A binder at this site on the medium/long-chain acyl-CoA thioesterase YigI faced mixed chemistry: strands where aliphatic and aromatic side chains lay among charged ones, bordered by an acidic loop. Covering such a surface displaces water from both kinds of group. All structures and outcomes here came from a predictive model rather than measurement, and real binding may differ.

Target sequence: MFIQQPFDEFLGFQYVRTNEKEIKVTLPIKDLFLNSVGVVHGGVISSLADVAMCNTIQTDVCGVQKVVTVDLKVTFLKGAKGKNLVACAELIKSGRTLTHVDCFIYDDNEILVAKANGVYANY

Starting nanobody, numbered sequentially along the chain: DVQLVESGGGLVQAGGSLRLSCAASGFTFKDHNMYWGRQAPGKGREWVSGIRPDGGRTYYADSVKGRFTISRDNAKNTLYLQMNNLKPEDTALYYCARERIPSPGEYYWGQGTQVTVSS

This is the structural model for those sequences.
């Protein structure tokens, strides 16, 4: 499992690739991530979704991804709380220049709290 | 508690058809990927098919492509497997499954329904 960026290390993401097209990323929920009503900030959830979807794309032998985020859409379905969030990302379509990915984010009780889709450009 | 209860298995002659059902409870069915697996006598469990929550994509093992069709009815919390042109090698205990989210590679499994295909 690779640490992708210093911000991802700060958030404490834990990565598991389950197959060629699917990855799970776990966010341990910290008090710093909560808003005033005790749910995870939408920006943190969006970062989790983006990292999970981007990581569905294979790295080279040096661990380098050759993609950039072009579009990120996150739909927040329920307030996210508890000890962990788990983002389950699936690569949907890898075109010549663009890769499309979906993601579902669940809480500790396996409740869907957000869903996302992303578009990534190859370079 | 997550519960998965399979039904619709039975004895059928080669070339025949069966439709399996899986009644799901204890979770929000429409929000999860669902799978069929099977285990033939003396063999390990293998994946047969999978389906995404809504408007989803389907997956099939090569050995069943073109013969089996996975579907779901989210209003009834029910997963289906239509099995056509059955062969003796399809004889197995068929399981409904859902992935455990915190534990990669772990699944909730039903008790299974037996399918026996005679020649």
């Amino acid at each position: 499992m690779f640490i992708q960026q210093p911000f991802d290390e700060f958030l404490g993401f834990q990565y598991v690739r389950t197959n060629e097209k699917e990855i799970k990323v776990t966010l341990p929920i910290k008090d710093l991530f909560l808003n005033s009503v005790g749910v995870v900030h939408g920006g943190v959830i969006s970062s989790l979704a983006d990292v999970a979807m981007c990581n569905t794309i294979q790295t080279d032998v040096c661990g380098v991804q050759k993609v950039v985020t072009v579009d990120l859409k996150v739909t927040f379905l329920k307030g996210a709380k508890g000890k962990n969030l788990v983002a389950c990302a699936e690569l949907i379509k890898s075109g010549r220049t663009l890769t499309h990915v979906d993601c579902f984010i669940y809480d500790d009780n396996e409740i869907l709290v957000a869903k996302a889709n992303g578009v990534y450009a190859n370079y | 508690d997550v519960q998965l209860v399979e039904s619709g298995g039975g004895l059928v002659q080669a070339g025949g058809s069966l439709r399996l059902s899986c009644a799901a409870s204890g979770f929000t069915f429409k929000d999860h990927n669902m799978y069929w697996g099977r285990q033939a006598p003396g063999k390990g469990r293998e994946w047969v098919s999978g389906i995404r929550p809504d408007g989803g994509r389907t997956y099939y093992a090569d050995s069943v492509k073109g013969r089996f069709t996975i579907s779901r009815d989210n209003a009834k919390n029910t997963l289906y497997l239509q099995m056509n042109n059955l062969k003796p090698e399809d004889t197995a205990l068929y399981y409904c499954a859902r992935e455990r989210i915190p534990s990669p590679g772990e699944y909730y499994w039903g008790q299974g329904t037996q399918v026996t295909v005679s020649s």

The starting design served as the first lead.

## Candidate 1: I101→S/Y108→H

In the binder's CDR3, I101 lay against target V86, Y106 and E110, with backbone hydrogen bonds to K24 and E110. Binder Y108 also hydrogen-bonded to E110. With serine and histidine in their places, the design was less likely to bind, by the model. No reliable pose emerged. Lost hydrophobic contact was a plausible cause, though neither change was tested alone.

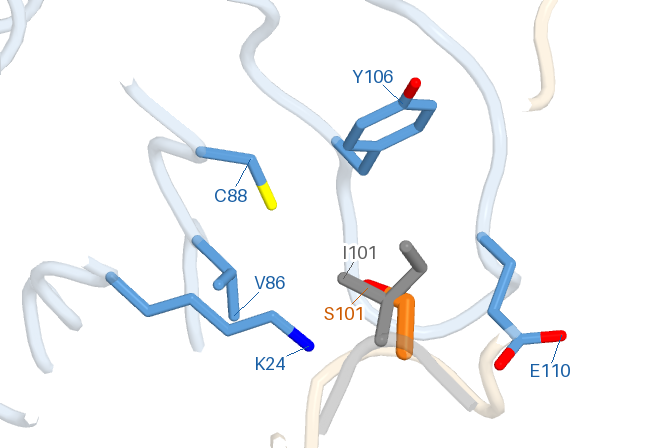
I101→S overlaid on the lead's pose, with the old side chain gray, the new one orange, and target K24, V86, C88, Y106 and E110 blue. Dashes in these pictures mark polar contacts in a single prediction; the text follows the consensus of the predictions, so the two can differ.

## Candidate 2: T58→K

Lysine replaced a CDR2 threonine that had no lasting contact with the target. The modelled likelihood of binding stayed about level, and the change was not kept. Lysine found no partner either, and binder R52 lost its packing against target E90 at no apparent cost.

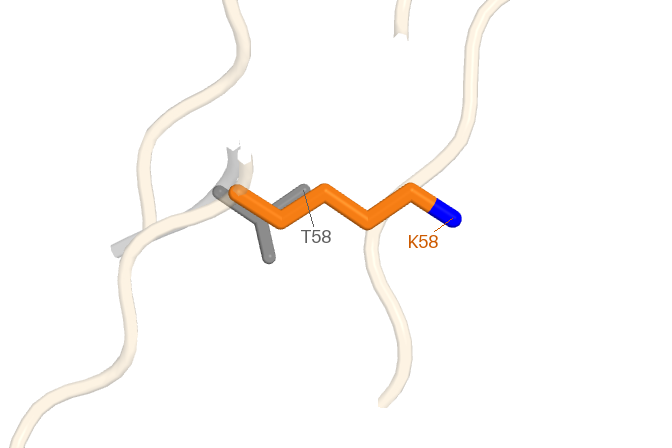
T58→K, with no target residue near enough to draw.

## Candidate 3: I101→V/P104→L

These CDR3 changes shortened the isoleucine on target V86, Y106 and E110 and replaced the proline resting on target V16 and K24. The model rated binding less likely and could not place the binder with confidence. Either reduced reach or the loss of proline's rigidity might have unsettled the loop.

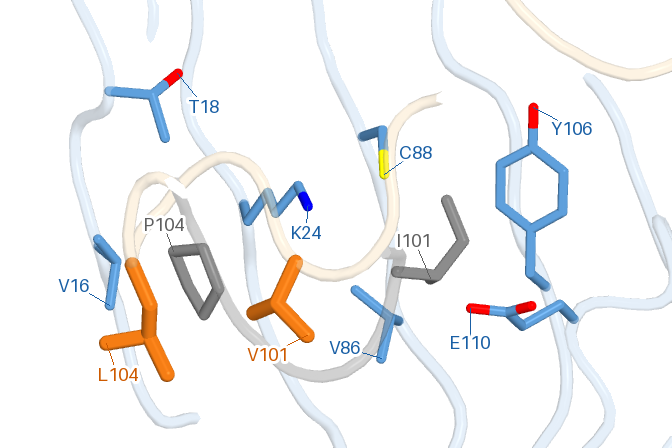
I101→V/P104→L overlaid on the lead's pose, near target V16, K24, V86, Y106 and E110.

## Candidate 4: Y59→K

Y59 in CDR2 made no consistent target contact. With lysine there, the design was more likely to bind, by the model, and became the current lead. K59 formed salt bridges with target E22 and E90, suggesting that a flexible, positive side chain could exploit acids that tyrosine had not engaged.

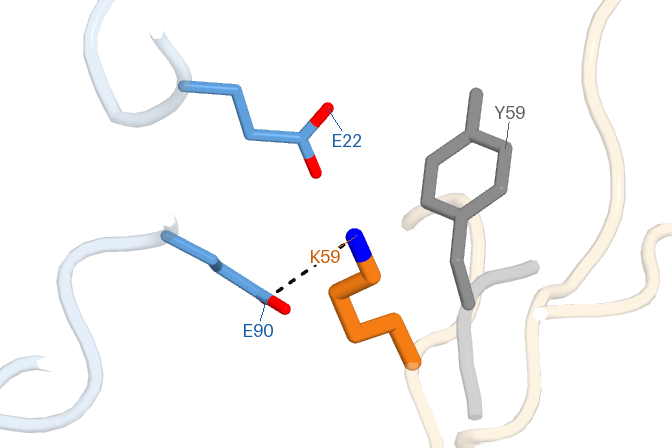
Y59→K beside target E22 and E90.

## Candidate 5: N33→S/P104→Q

N33 in CDR1 had no regular partner on the target, while P104 in CDR3 sat on target V16 and K24. Changing both made binding far less likely in the prediction, and the pose was uncertain. Glutamine may have fitted poorly, or N33 may have supported the binder's own loops.

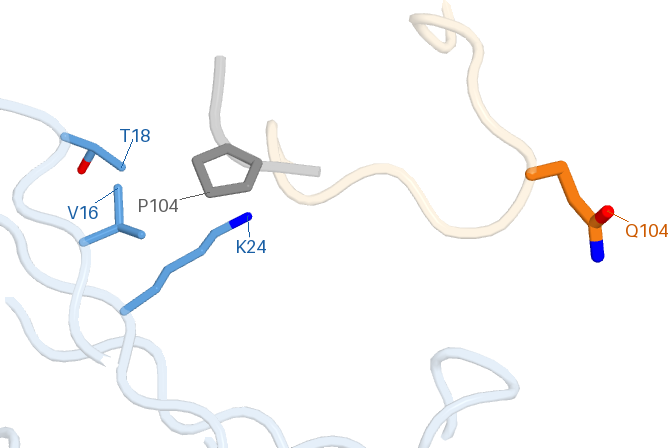
P104→Q overlaid on the lead's pose, near target V16, T18 and K24.

## Candidate 6: R52→Q/P102→L

In the current lead, R52 of CDR2 formed a salt bridge with target D102, and P102 of CDR3 touched target E110. By the model, the altered design was far more likely to bind, and both changes were carried forward.

Q52 hydrogen-bonded to target D102 and lay against F104, while binder L102 reached target D108. The backbone hydrogen bonds from binder R100 and I101 to target K24 disappeared, as did the bond from binder Y108 to target E110. The new packing may have outweighed these losses, but neither change could be credited separately.

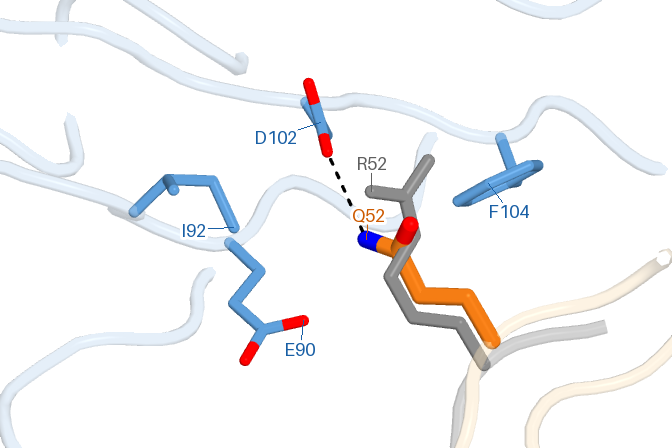
R52→Q among target E90, I92, D102 and F104.

## Candidate 7: I101→L/L102→V

Within CDR3, I101 covered target V86, Y106 and E110, and L102 met target D108. This pair of hydrophobic exchanges lowered the predicted likelihood of binding. L101 lost V86 and the backbone hydrogen bond to E110, while V102 only grazed E110. Side-chain shape and reach seemed to matter beyond hydrophobicity alone.

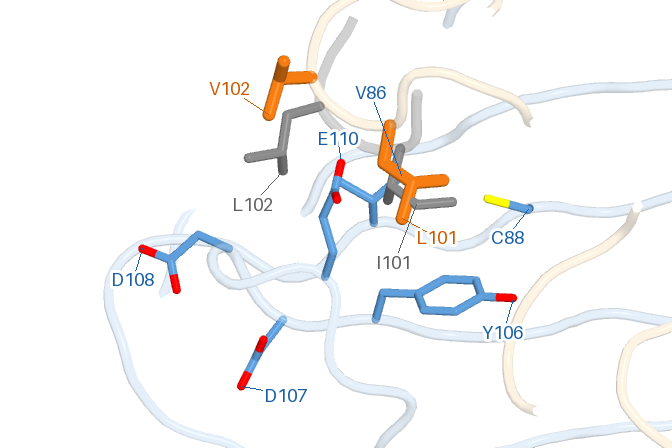
I101→L/L102→V near target V86, Y106, D108 and E110.

## Candidate 8: K30→S/P53→L

K30 in CDR1 had no stable target contact, and P53 in CDR2 touched target F104. The model judged this candidate more likely to bind, making it the current lead.

L53 spanned target F104 and L112, while S30 remained unengaged. Binder D31 gained a hydrogen bond to the L112 backbone, and binder Y108 recovered its bond to target E110. Fuller hydrophobic coverage by leucine was a reasonable explanation, although serine could have contributed.

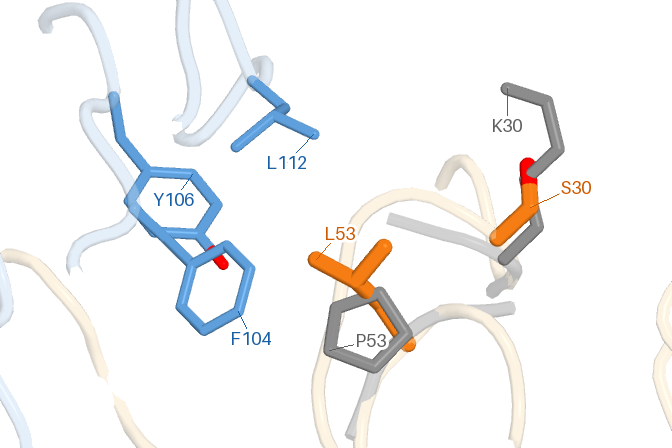
K30→S/P53→L with target F104, Y106 and L112.

## Candidate 9: R57→D

R57 in CDR2 lay across target I92 and D102, forming a salt bridge with the latter. Reversing its charge left the design far less likely to bind, by the model. Aspartate scarcely reached I92 and was probably repelled by D102.

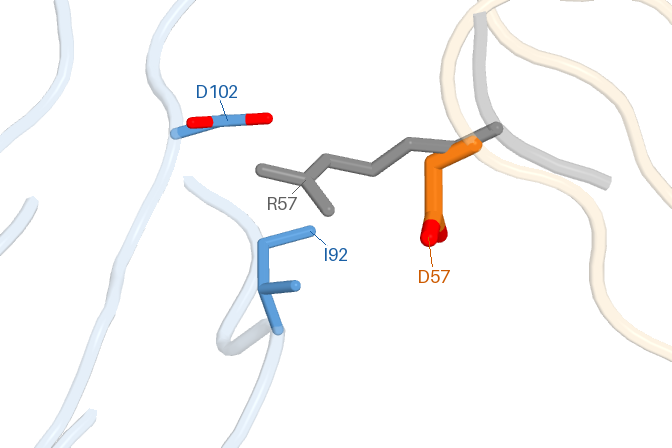
R57→D beside target I92 and D102.

## Candidate 10: R57→H

Histidine replaced the same arginine on target I92 and D102. Predicted binding was about as likely as before, and the lead stood. H57 kept I92 but lost the salt bridge, and binder L102 lost a contact with target E110. The bridge thus appeared dispensable, pointing to repulsion or lost packing as aspartate's problem.

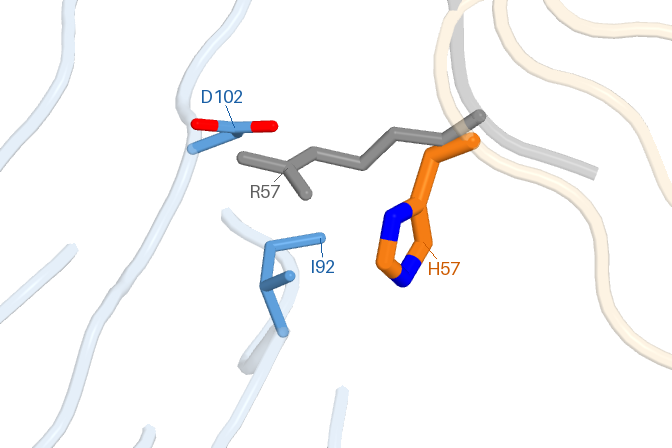
R57→H beside target I92 and D102.

## Candidate 11: R57→K/R98→Y

Both binder arginines made salt bridges, R57 to target D102 and R98, in CDR3, to target E110. Without them, the modelled likelihood of binding fell sharply. K57 preserved the bridge and the I92 contact, but Y98 only brushed E110, which also lost its hydrogen bond from binder Y108. This implicated the loss of R98 without isolating it.

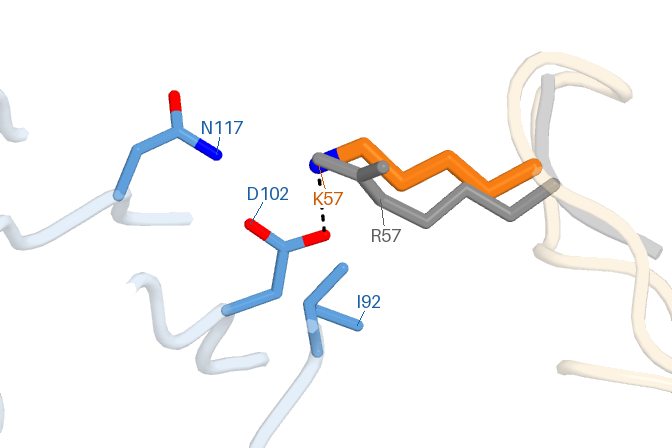
R57→K with target I92, D102 and N117.

## Candidate 12: L53→I/P104→D

Binder L53 covered target F104 and L112, and binder P104 met target V16 and K24. The model found the candidate about equally likely to bind, so neither change was kept. I53 retained only F104 and D104 only V16, and binder Y108 lost its hydrogen bond. New backbone bonds from binder R100, I101 and S103 to target K24 may have compensated.

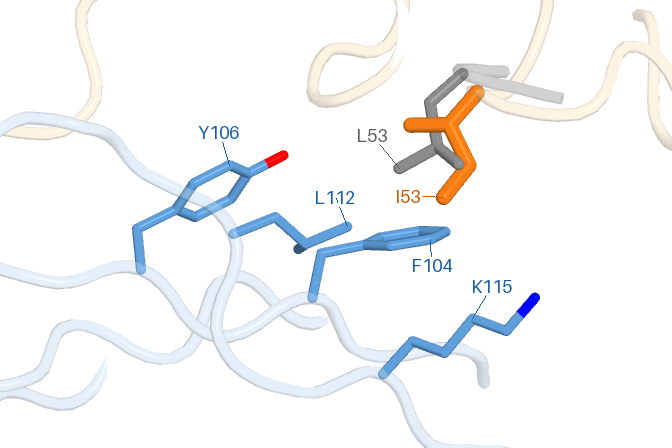
L53→I among target F104, Y106, L112 and K115.

## Candidate 13: I101→H/Y108→H

Binder I101 now sat against target V86, C88, Y106 and E110, with binder Y108 hydrogen-bonded to E110. Histidine at both positions made binding much less likely, by the model. No dependable pose resulted. A polar ring may have suited the largely nonpolar patch poorly, though losing Y108 could also have mattered.

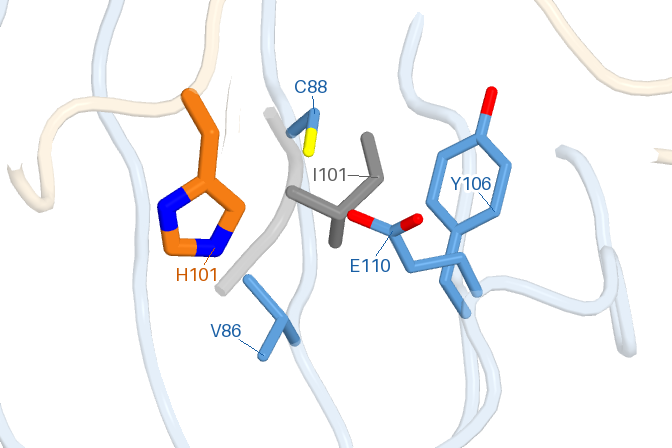
I101→H overlaid on the lead's pose, near target V86, C88, Y106 and E110.

## Candidate 14: L53→V/E99→W

Binder L53 touched target F104 and L112, while E99 in CDR3 paired with target K24 despite lying near the like-charged E22. This candidate came out far less likely to bind in the model, with no trustworthy pose. Tryptophan's bulk, the lost charge pair and valine's shorter reach were all possible causes.

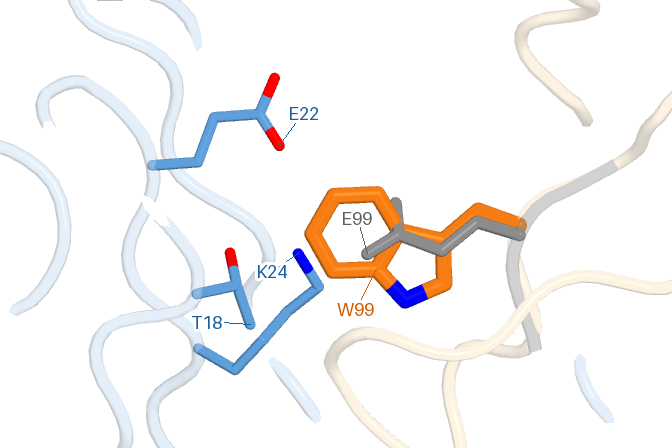
E99→W overlaid on the lead's pose, near target T18, E22 and K24.

## Candidate 15: D54→W

D54 in CDR2 only skimmed target K115. Tryptophan left the predicted likelihood of binding essentially unchanged and was not adopted. It reached target L77, L112 and K115, but losses elsewhere perhaps offset this: binder D31's bond to the L112 backbone, I101's contact with target C88, and L102's with target E110.

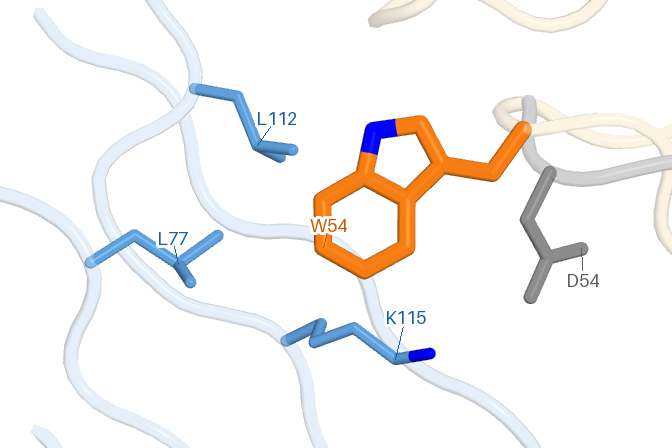
D54→W with target L77, L112 and K115.

## Candidate 16: Q52→S

Binder Q52 hydrogen-bonded to target D102 and leaned on F104. Shortening it to serine made the design less likely to bind, by the model. S52 held neither contact, apparently lacking the reach. Binder L53 also slipped off target L112 and binder L102 off target E110, although binder Y108 gained packing there.

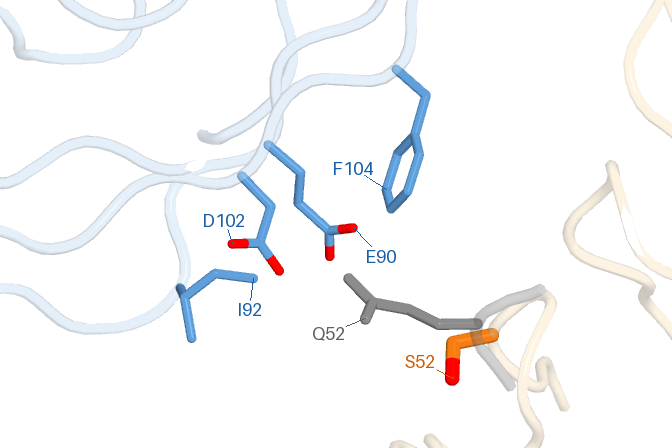
Q52→S among target E90, I92, D102 and F104.

## What the predictions favored

Candidate 8 was the best overall, carrying K30→S/R52→Q/P53→L/Y59→K/P102→L. By the model, it was far more likely to bind than the starting design, and its interface was confidently predicted.

Final sequence: DVQLVESGGGLVQAGGSLRLSCAASGFTFSDHNMYWGRQAPGKGREWVSGIQLDGGRTKYADSVKGRFTISRDNAKNTLYLQMNNLKPEDTALYYCARERILSPGEYYWGQGTQVTVSS

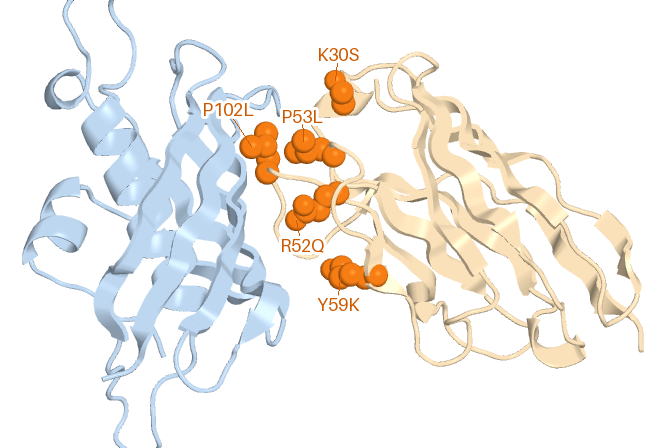
The final complex, with the target pale blue, the binder pale orange and the changed side chains as orange spheres.

In CDR2, the predictions favored lysine at 59 for target E22 and E90, and glutamine at 52, long and polar enough to engage both target F104 and D102. Position 57 accepted arginine or histidine against target I92. Leucine at 53 covered target F104 and L112, and isoleucine was tolerated in one pairing.

In CDR3, where all the evidence came from paired changes, they favored isoleucine at 101 on target V86, C88 and Y106, and leucine at 102 along the acidic loop. They also supported keeping binder R98 and Y108 for target E110, and binder E99 for target K24.

The clearest changes to avoid were aspartate at 57 and serine at 52, and every candidate that replaced I101 also fell behind. Extra charge at 58 or bulk at 54 brought no predicted benefit.